A loop tyrosine lies at the heart of this site on an HTH HARE-type domain-containing protein from Halobacteria, flanked by a helical face and a group of acidic side chains. The binder is an antibody Fv.

Target sequence: MIATRPPGFEQLLDVLEEAEEPLTAREILERLQARDVDAFETPYRVATVLGQIEERGGPVDVVEGSPYRYRSVE

Starting design: VH: EVTLKESGPALVKPTQTLTLTCTFSGFSLSSAFERVGWIRQPPGKALEWLANIYSKDNKFYNPSLKNRLTISKDTSKNQVVLTMTNMDPVDTATYYCARGYQFRLDVWGQGTMVTVSS VL: DIQMTQSPSSLSASVGDRVTITCLASEDIDDFLAWYQQKPGKAPKLLIYAADELQSGVPSRFSGSGSGTDYTLTISSLQPEDFATYYCQQEENAPLTFGGGTKVEIK

Backbone model:
Amino acid sequence: MIATRPPGFEQLLDVLEEAEEPLTAREILERLQARDVDAFETPYRVATVLGQIEERGGPVDVVEGSPYRYRSVE
Amino acid sequence: EVTLKESGPALVKPTQTLTLTCTFSGFSLSSAFERVGWIRQPPGKALEWLANIYSKDNKFYNPSLKNRLTISKDTSKNQVVLTMTNMDPVDTATYYCARGYQFRLDVWGQGTMVTVSS
Amino acid sequence: DIQMTQSPSSLSASVGDRVTITCLASEDIDDFLAWYQQKPGKAPKLLIYAADELQSGVPSRFSGSGSGTDYTLTISSLQPEDFATYYCQQEENAPLTFGGGTKVEIK
Repeated sequence: MIATRPPGFEQLLDVLEEAEEPLTAREILERLQARDVDAFETPYRVATVLGQIEERGGPVDVVEGSPYRYRSVE
Repeated sequence: EVTLKESGPALVKPTQTLTLTCTFSGFSLSSAFERVGWIRQPPGKALEWLANIYSKDNKFYNPSLKNRLTISKDTSKNQVVLTMTNMDPVDTATYYCARGYQFRLDVWGQGTMVTVSS
Repeated sequence: DIQMTQSPSSLSASVGDRVTITCLASEDIDDFLAWYQQKPGKAPKLLIYAADELQSGVPSRFSGSGSGTDYTLTISSLQPEDFATYYCQQEENAPLTFGGGTKVEIK
């Protein structure tokens, strides 16, 4: 568990846990918007937060690339 | 302080293979968001992205050049190597390596001019 | 492949002028856009990332704006040291394409 939680953290993880494949930041933001989650204004912001979670040992795996993709790690 | 420096031949003959080395310091290419990229610039022309290599050894190439490019790294030496086969005079350019962090190239090497000529 | 169309290709302006440079992407790039400055004989230098975020150490007269496919770099009050060529680059999908460049000349 990450000691500091950014806004929308739980909803972000929920989106990744429900996904059957790694998602891009744009795809993640679209799914958050469908849930009326407004914590993130841009895909760039989603990507930044997910990267921070992964660097801190949280339950996110970053798949390197252009574009980057993100998935849940349990 | 992050730095990168390109090294390799200044002159290459047509059909030869170019090998360029990027030696870097101030980072270890160990984060999922770190990459080293190669970019070239023909004299008087725009920048062209060539390739990226990431910490987990994922590699991406400009598809217009994909059969000619190979990128590799040796993190114990802080080096990234680009090879480009079958050089042609149109490949004459300054070649840069750069550190990418997430979605930006925040530190660039000074570049090395490569001329392809008989 | 995402094409980046940059305009104008060159411009000439006086010290103190407000300068705008535009970059059009062939598809939505979701603010994954960076701006670089390149002076003759030098490597490019990052100015703006994420479409509107100013890189550390870059003067506040530089700003970025736009979204979707349309992006703009603005220099609010042109200085003599701003003589350079400016490039946009999309960072959403490989190949990570650059615009054709805008050469800014000081009168």

Binder residues carry the prefix H: (heavy chain) or L: (light chain), and target residues have none. Numbering is sequential along each chain and follows no antibody scheme. All structures and outcomes are computational predictions, not measurements.

## Variant 1

Tyrosine is put in place of L:Asp31, which grazes Thr42, and arginine in place of L:Asn93, which grazes Ser66 and Pro67. The change is predicted to be neutral for binding. The tyrosine rests against Thr42 and the arginine against Pro67, but these closer contacts bring no evident benefit, and the starting design stays.

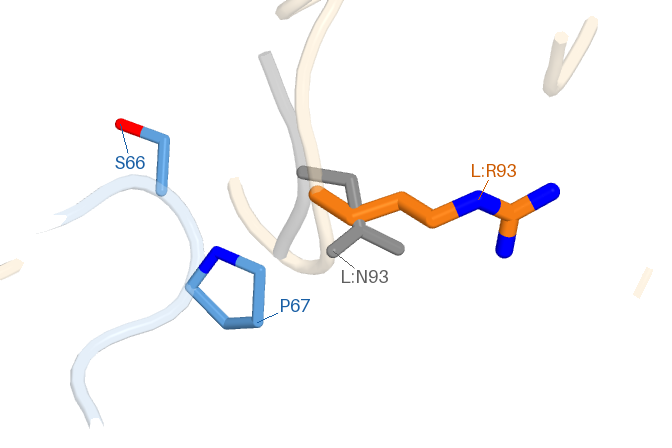
Arginine (orange) in place of L:Asn93 (gray), with target residues Ser66 and Pro67 in blue. Dashes in these pictures mark polar contacts in a single prediction; the text follows the consensus of the predictions, so the two can differ.

## Variant 2

Methionine stands in place of H:Phe33 and glutamine in place of L:Asn93. The phenylalanine contacts Gly51, Glu55, Val62 and Tyr68, while the asparagine skirts Ser66 and Pro67. Relative to the starting design, this variant is predicted to bind better, and both mutations are kept. Methionine gives up packing against Tyr68 but retains a backbone hydrogen bond to it, and H:Ala32 gains another. A flexible side chain may let the backbone settle, although neither mutation is tested alone.

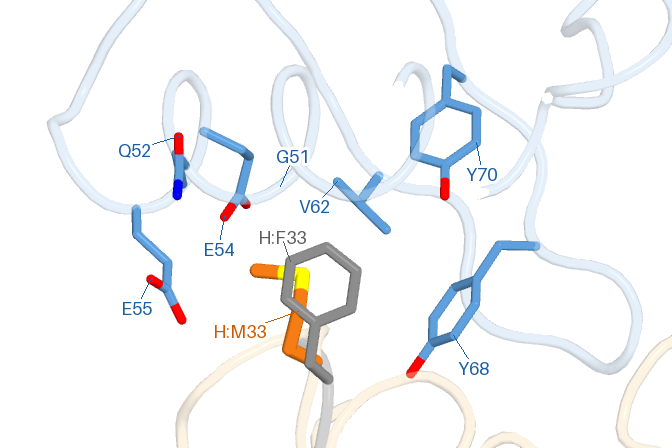
Methionine in place of H:Phe33, with Gly51, Glu55, Val62 and Tyr68.

## Variant 3

Asparagine in place of H:Lys56 accompanies leucine in place of L:Gln93. The lysine forms a salt bridge with Asp61 and contacts Glu64; the glutamine brushes Ser66 and Pro67. The predicted affinity trails that of the best design so far, and the pair is dropped. No reliable bound structure emerges, so contacts cannot explain the loss.

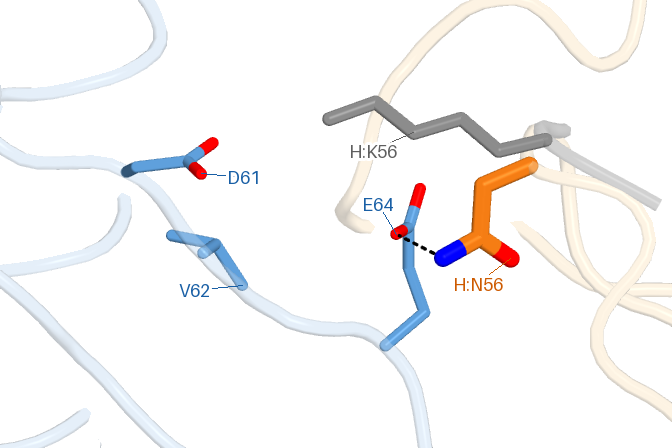
Asparagine in place of H:Lys56, with Asp61, Val62 and Glu64.

## Variant 4

This variant has glutamate in place of H:Asn58 and phenylalanine in place of H:Tyr101, residues that hydrogen-bond to Glu64 and Glu55, respectively. Against the best design so far, modelled binding is about equivalent, and neither is kept. The glutamate lies against Glu64 without bonding, and the phenylalanine finds no lasting contact, suggesting that those hydrogen bonds are dispensable.

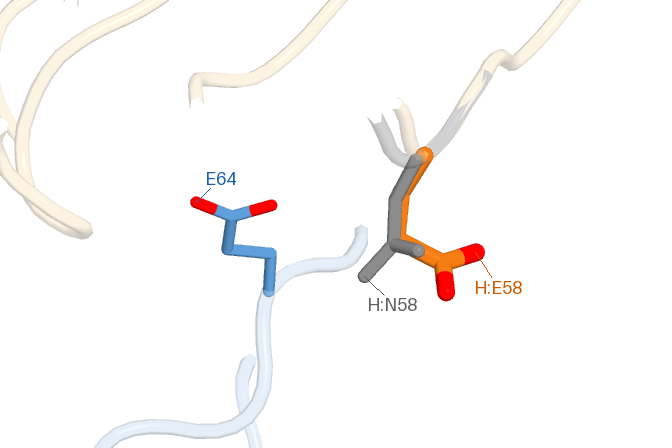
Glutamate in place of H:Asn58, with Glu64.

## Variant 5

The sole mutation is glutamine in place of L:Glu92, which lightly touches Arg26, Ser66 and Pro67. The binder carrying it outperforms the best design so far in predicted binding and succeeds it. The same faint contacts remain, and H:Ser31 loses a hydrogen bond to Glu55, so contacts do not explain the gain. Shedding a negative charge may suit this acidic target.

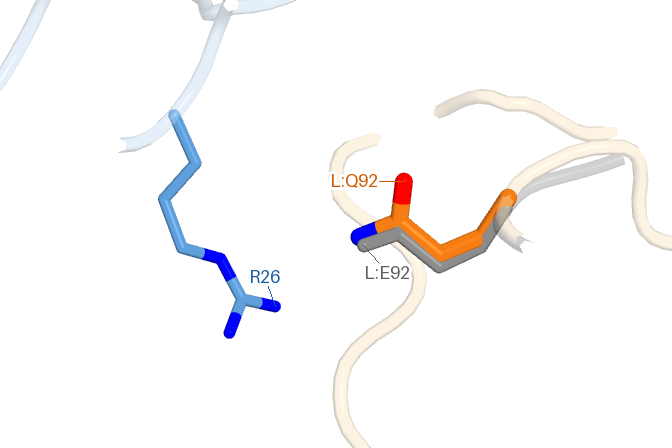
Glutamine in place of L:Glu92, with Arg26.

## Variant 6

Asparagine in place of H:Phe103 comes with lysine in place of L:Gln93. The phenylalanine sits against Tyr44, Ala47 and Tyr68, and the glutamine grazes Ser66 and Pro67. The computed verdict is neutral, and neither is adopted. Asparagine keeps only Tyr68, while lysine remains peripheral. In this pairing, losing the ring appears tolerable.

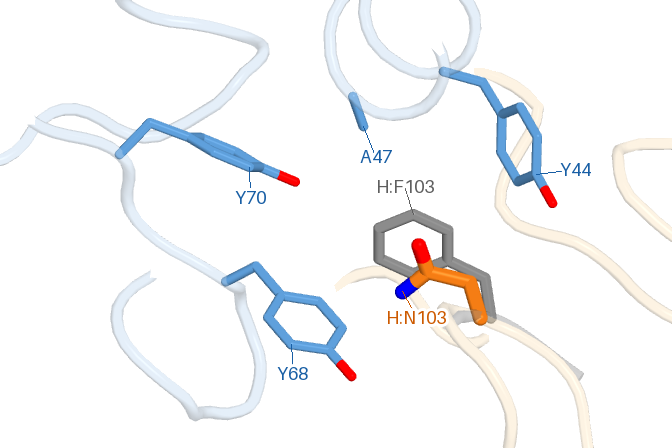
Asparagine in place of H:Phe103, with Tyr44, Ala47, Tyr68 and Tyr70.

## Variant 7

Serine is put in place of H:Tyr54 and leucine in place of L:Phe32. The tyrosine lies along Glu64, Gly65 and Tyr68, hydrogen-bonding to Ser66 and the Gly65 backbone; the phenylalanine covers Pro43, Tyr44 and Ala47. The change is predicted to hurt binding severely and is discarded. The binder cannot be placed with confidence, plausibly because it loses aromatic support on loop and helix at once.

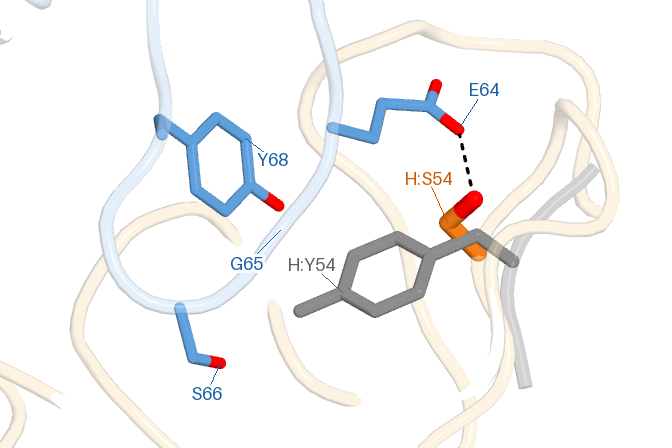
Serine in place of H:Tyr54, with Glu64, Gly65, Ser66 and Tyr68.

## Variant 8

Threonine in place of H:Ser31, which brushes Glu55 and Glu64, joins proline in place of H:Phe103, which contacts Tyr44, Ala47 and Tyr68. Relative to the best design so far, the variant is expected to bind worse and is set aside. Threonine makes no stable contact, and proline reaches only Tyr44. Either loss could contribute.

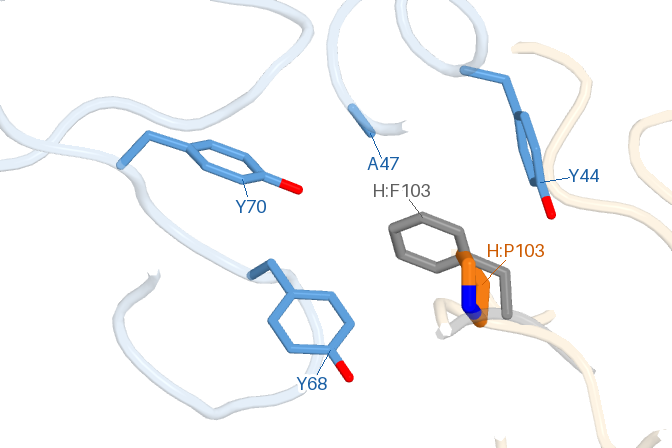
Proline in place of H:Phe103, with Tyr44, Ala47, Tyr68 and Tyr70.

## Variant 9

Tyrosine stands in place of H:Ala32, which touches Val62 and makes a backbone hydrogen bond to Tyr68. The modelled affinity falls below that of the best design so far, so alanine stays. The tyrosine adds contacts with Gly51, Glu54 and Tyr68, but H:Met33 loses its hold on Val62 and Tyr68, and H:Tyr101 its bond to Glu55. The bulky ring probably displaces its neighbours.

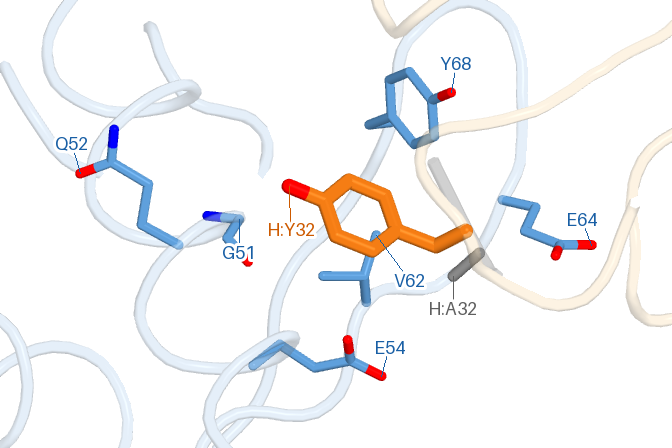
Tyrosine in place of H:Ala32, with Gly51, Glu54, Val62 and Tyr68.

## Variant 10

Glycine in place of H:Tyr54 is paired with methionine in place of L:Phe32. The old rings engage the loop from Glu64 to Tyr68 and the helix at Pro43, Tyr44 and Ala47, respectively. Against the best design so far, predicted binding is weaker, and both are dropped. Methionine retains Pro43 and Tyr44, but glycine scarcely reaches Glu64, and backbone bonds to Ser66 and Tyr68 disappear elsewhere. A looser grip on the loop may be responsible, though the two mutations cannot be separated.

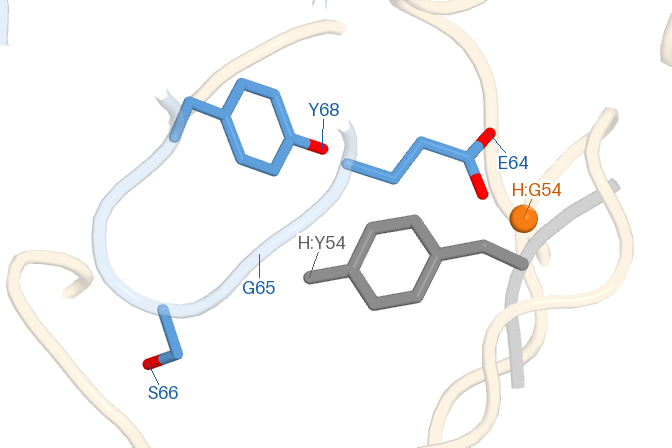
Glycine in place of H:Tyr54, with Glu64, Gly65, Ser66 and Tyr68.

## Variant 11

Asparagine in place of H:Lys56, the partner of Asp61 and Glu64, now appears alone. This binder underperforms the best design so far in computed binding, so lysine stays. Asparagine hydrogen-bonds to Glu64, but the Asp61 salt bridge is gone and neighbouring bonds rearrange. This acidic patch appears to favor a positive charge.

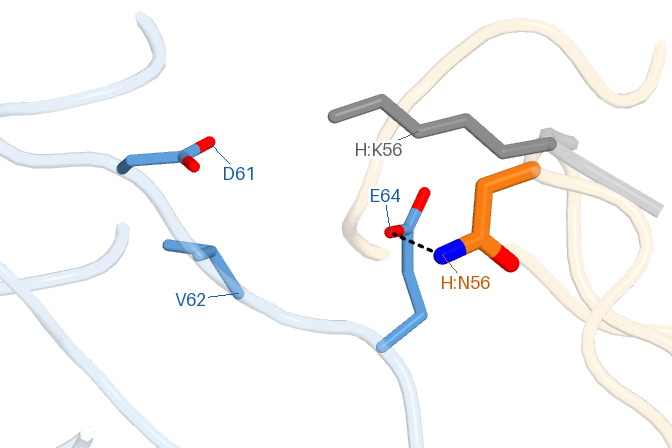
Asparagine in place of H:Lys56, with Asp61, Val62 and Glu64.

## Variant 12

Phenylalanine in place of H:Tyr101, which bonds to Glu55, accompanies leucine in place of H:Phe103, which meets Tyr44, Ala47 and Tyr68. The computed verdict is a loss, and neither is kept. The Glu55 bond and Ala47 contact vanish, while H:Met33 gains packing against Tyr68. Both losses are tolerated in other variants, so the combination may matter.

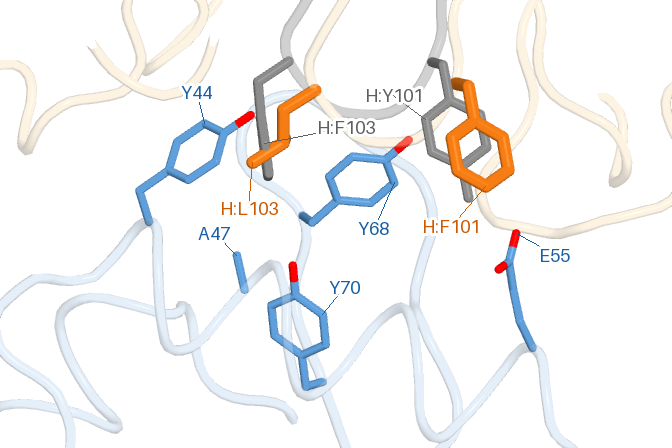
Leucine in place of H:Phe103 and phenylalanine in place of H:Tyr101, with Tyr44, Ala47, Glu55 and Tyr68.

## Variant 13

Serine is put in place of H:Asn58, which bonds to Glu64, and proline in place of H:Phe103, which rests on Tyr44, Ala47 and Tyr68. The change is predicted to leave binding about the same and is not adopted. Proline again keeps only Tyr44, but serine adds a backbone bond to Glu64, H:Lys56 pairs with Glu54, and H:Ser31 bonds to Glu55. These gains may offset the lost packing.

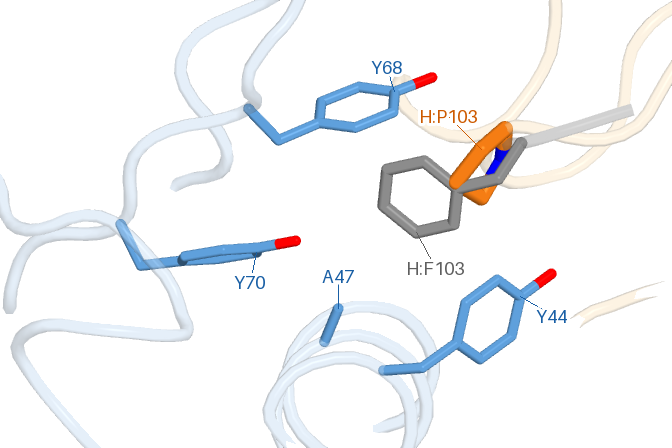
Proline in place of H:Phe103, with Tyr44, Ala47, Tyr68 and Tyr70.

## Variant 14

Alanine in place of H:Tyr101, the partner of Glu55, comes with glycine in place of L:Phe32, which covers Pro43, Tyr44 and Ala47. Relative to the best design so far, the variant is predicted to bind far worse and is discarded. Alanine only grazes Tyr68, glycine has no persistent contact, and H:Phe103 loses Ala47. Uncovering the helix is a likely cause, although the alanine may contribute.

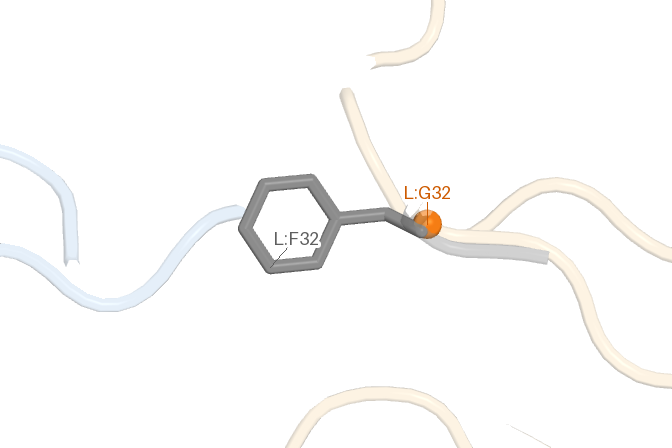
Glycine in place of L:Phe32, with the old binder laid onto the new pose and no target residue near enough to draw.

## Variant 15

This variant has glutamate in place of H:Gln102 and leucine in place of L:Pro95. The glutamine skims Ala47, Thr48, Gly51 and Tyr68; the proline has no regular partner. The predicted affinity exceeds that of the best design so far, and both are carried forward. Glutamate lies against Thr48 and hydrogen-bonds to Gln52, with a backbone bond to Tyr44, while leucine just reaches Ser66. Closer engagement of the helix may outweigh the backbone bonds to Tyr68 lost by H:Ala32 and H:Met33, but neither mutation is isolated.

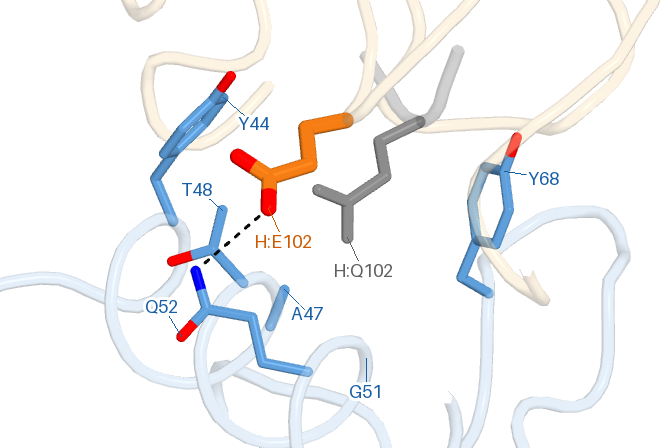
Glutamate in place of H:Gln102, with Tyr44, Thr48 and Gln52.

## Variant 16

Arginine in place of H:Glu34, which has no steady partner, joins glycine in place of L:Gln93, which now rests against Ser66. Against the best design so far, modelled binding is stronger, and both are kept. Arginine forms a salt bridge with Glu55, which loses its bond to H:Tyr101. Glycine skims the loop from Gly65 to Tyr68, and L:Gln92 settles against Pro67. Charge complementarity and a closer loop fit could both contribute.

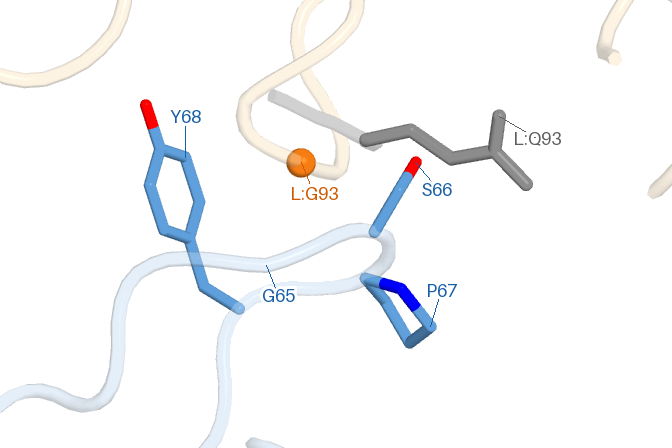
Glycine in place of L:Gln93, with Gly65, Ser66, Pro67 and Tyr68.

## The resulting design

Variant 16 is the best overall: VH: EVTLKESGPALVKPTQTLTLTCTFSGFSLSSAMRRVGWIRQPPGKALEWLANIYSKDNKFYNPSLKNRLTISKDTSKNQVVLTMTNMDPVDTATYYCARGYEFRLDVWGQGTMVTVSS VL: DIQMTQSPSSLSASVGDRVTITCLASEDIDDFLAWYQQKPGKAPKLLIYAADELQSGVPSRFSGSGSGTDYTLTISSLQPEDFATYYCQQEQGALLTFGGGTKVEIK

It differs from the start by H:Met33, H:Arg34, H:Glu102, L:Gln92, L:Gly93 and L:Leu95. It is predicted to bind far better, with a confidently modelled interface.

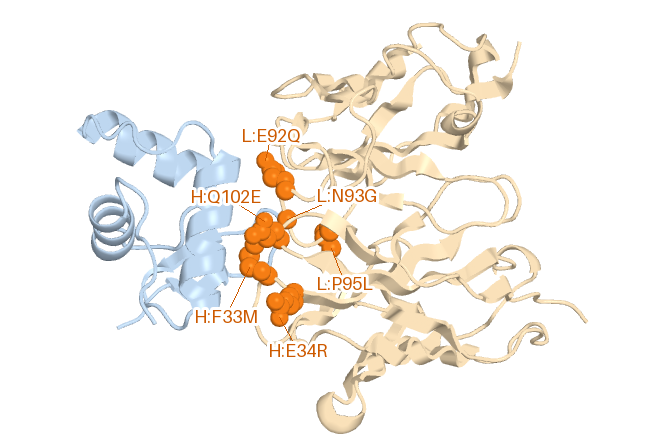
The final complex, with the target pale blue, the binder pale orange and the mutated side chains as orange spheres.

## What the target favors

The predictions favor positive side chains facing the acidic patch: H:Lys56 against Glu54, Asp61 and Glu64, and, less certainly, H:Arg34 against Glu55. Conversely, L:Asp28 and L:Asp30 pair with Arg26. Aromatic rings are favored at L:Phe32, on the Tyr44 helix, and H:Tyr54, beside Glu64 and Tyr68, although both are tested only in pairs. H:Phe103 spans helix and loop but is replaceable in some combinations.

The models also prefer a small residue at H:32 and neutral glutamine at L:92. Paired mutations support methionine at H:33, a hydrogen-bond partner for Gln52 at H:102, and glycine at L:93 and leucine at L:95 beside the loop. The predictions argue against neutralizing H:Lys56, crowding H:32, or stripping aromatic rings from both chains together.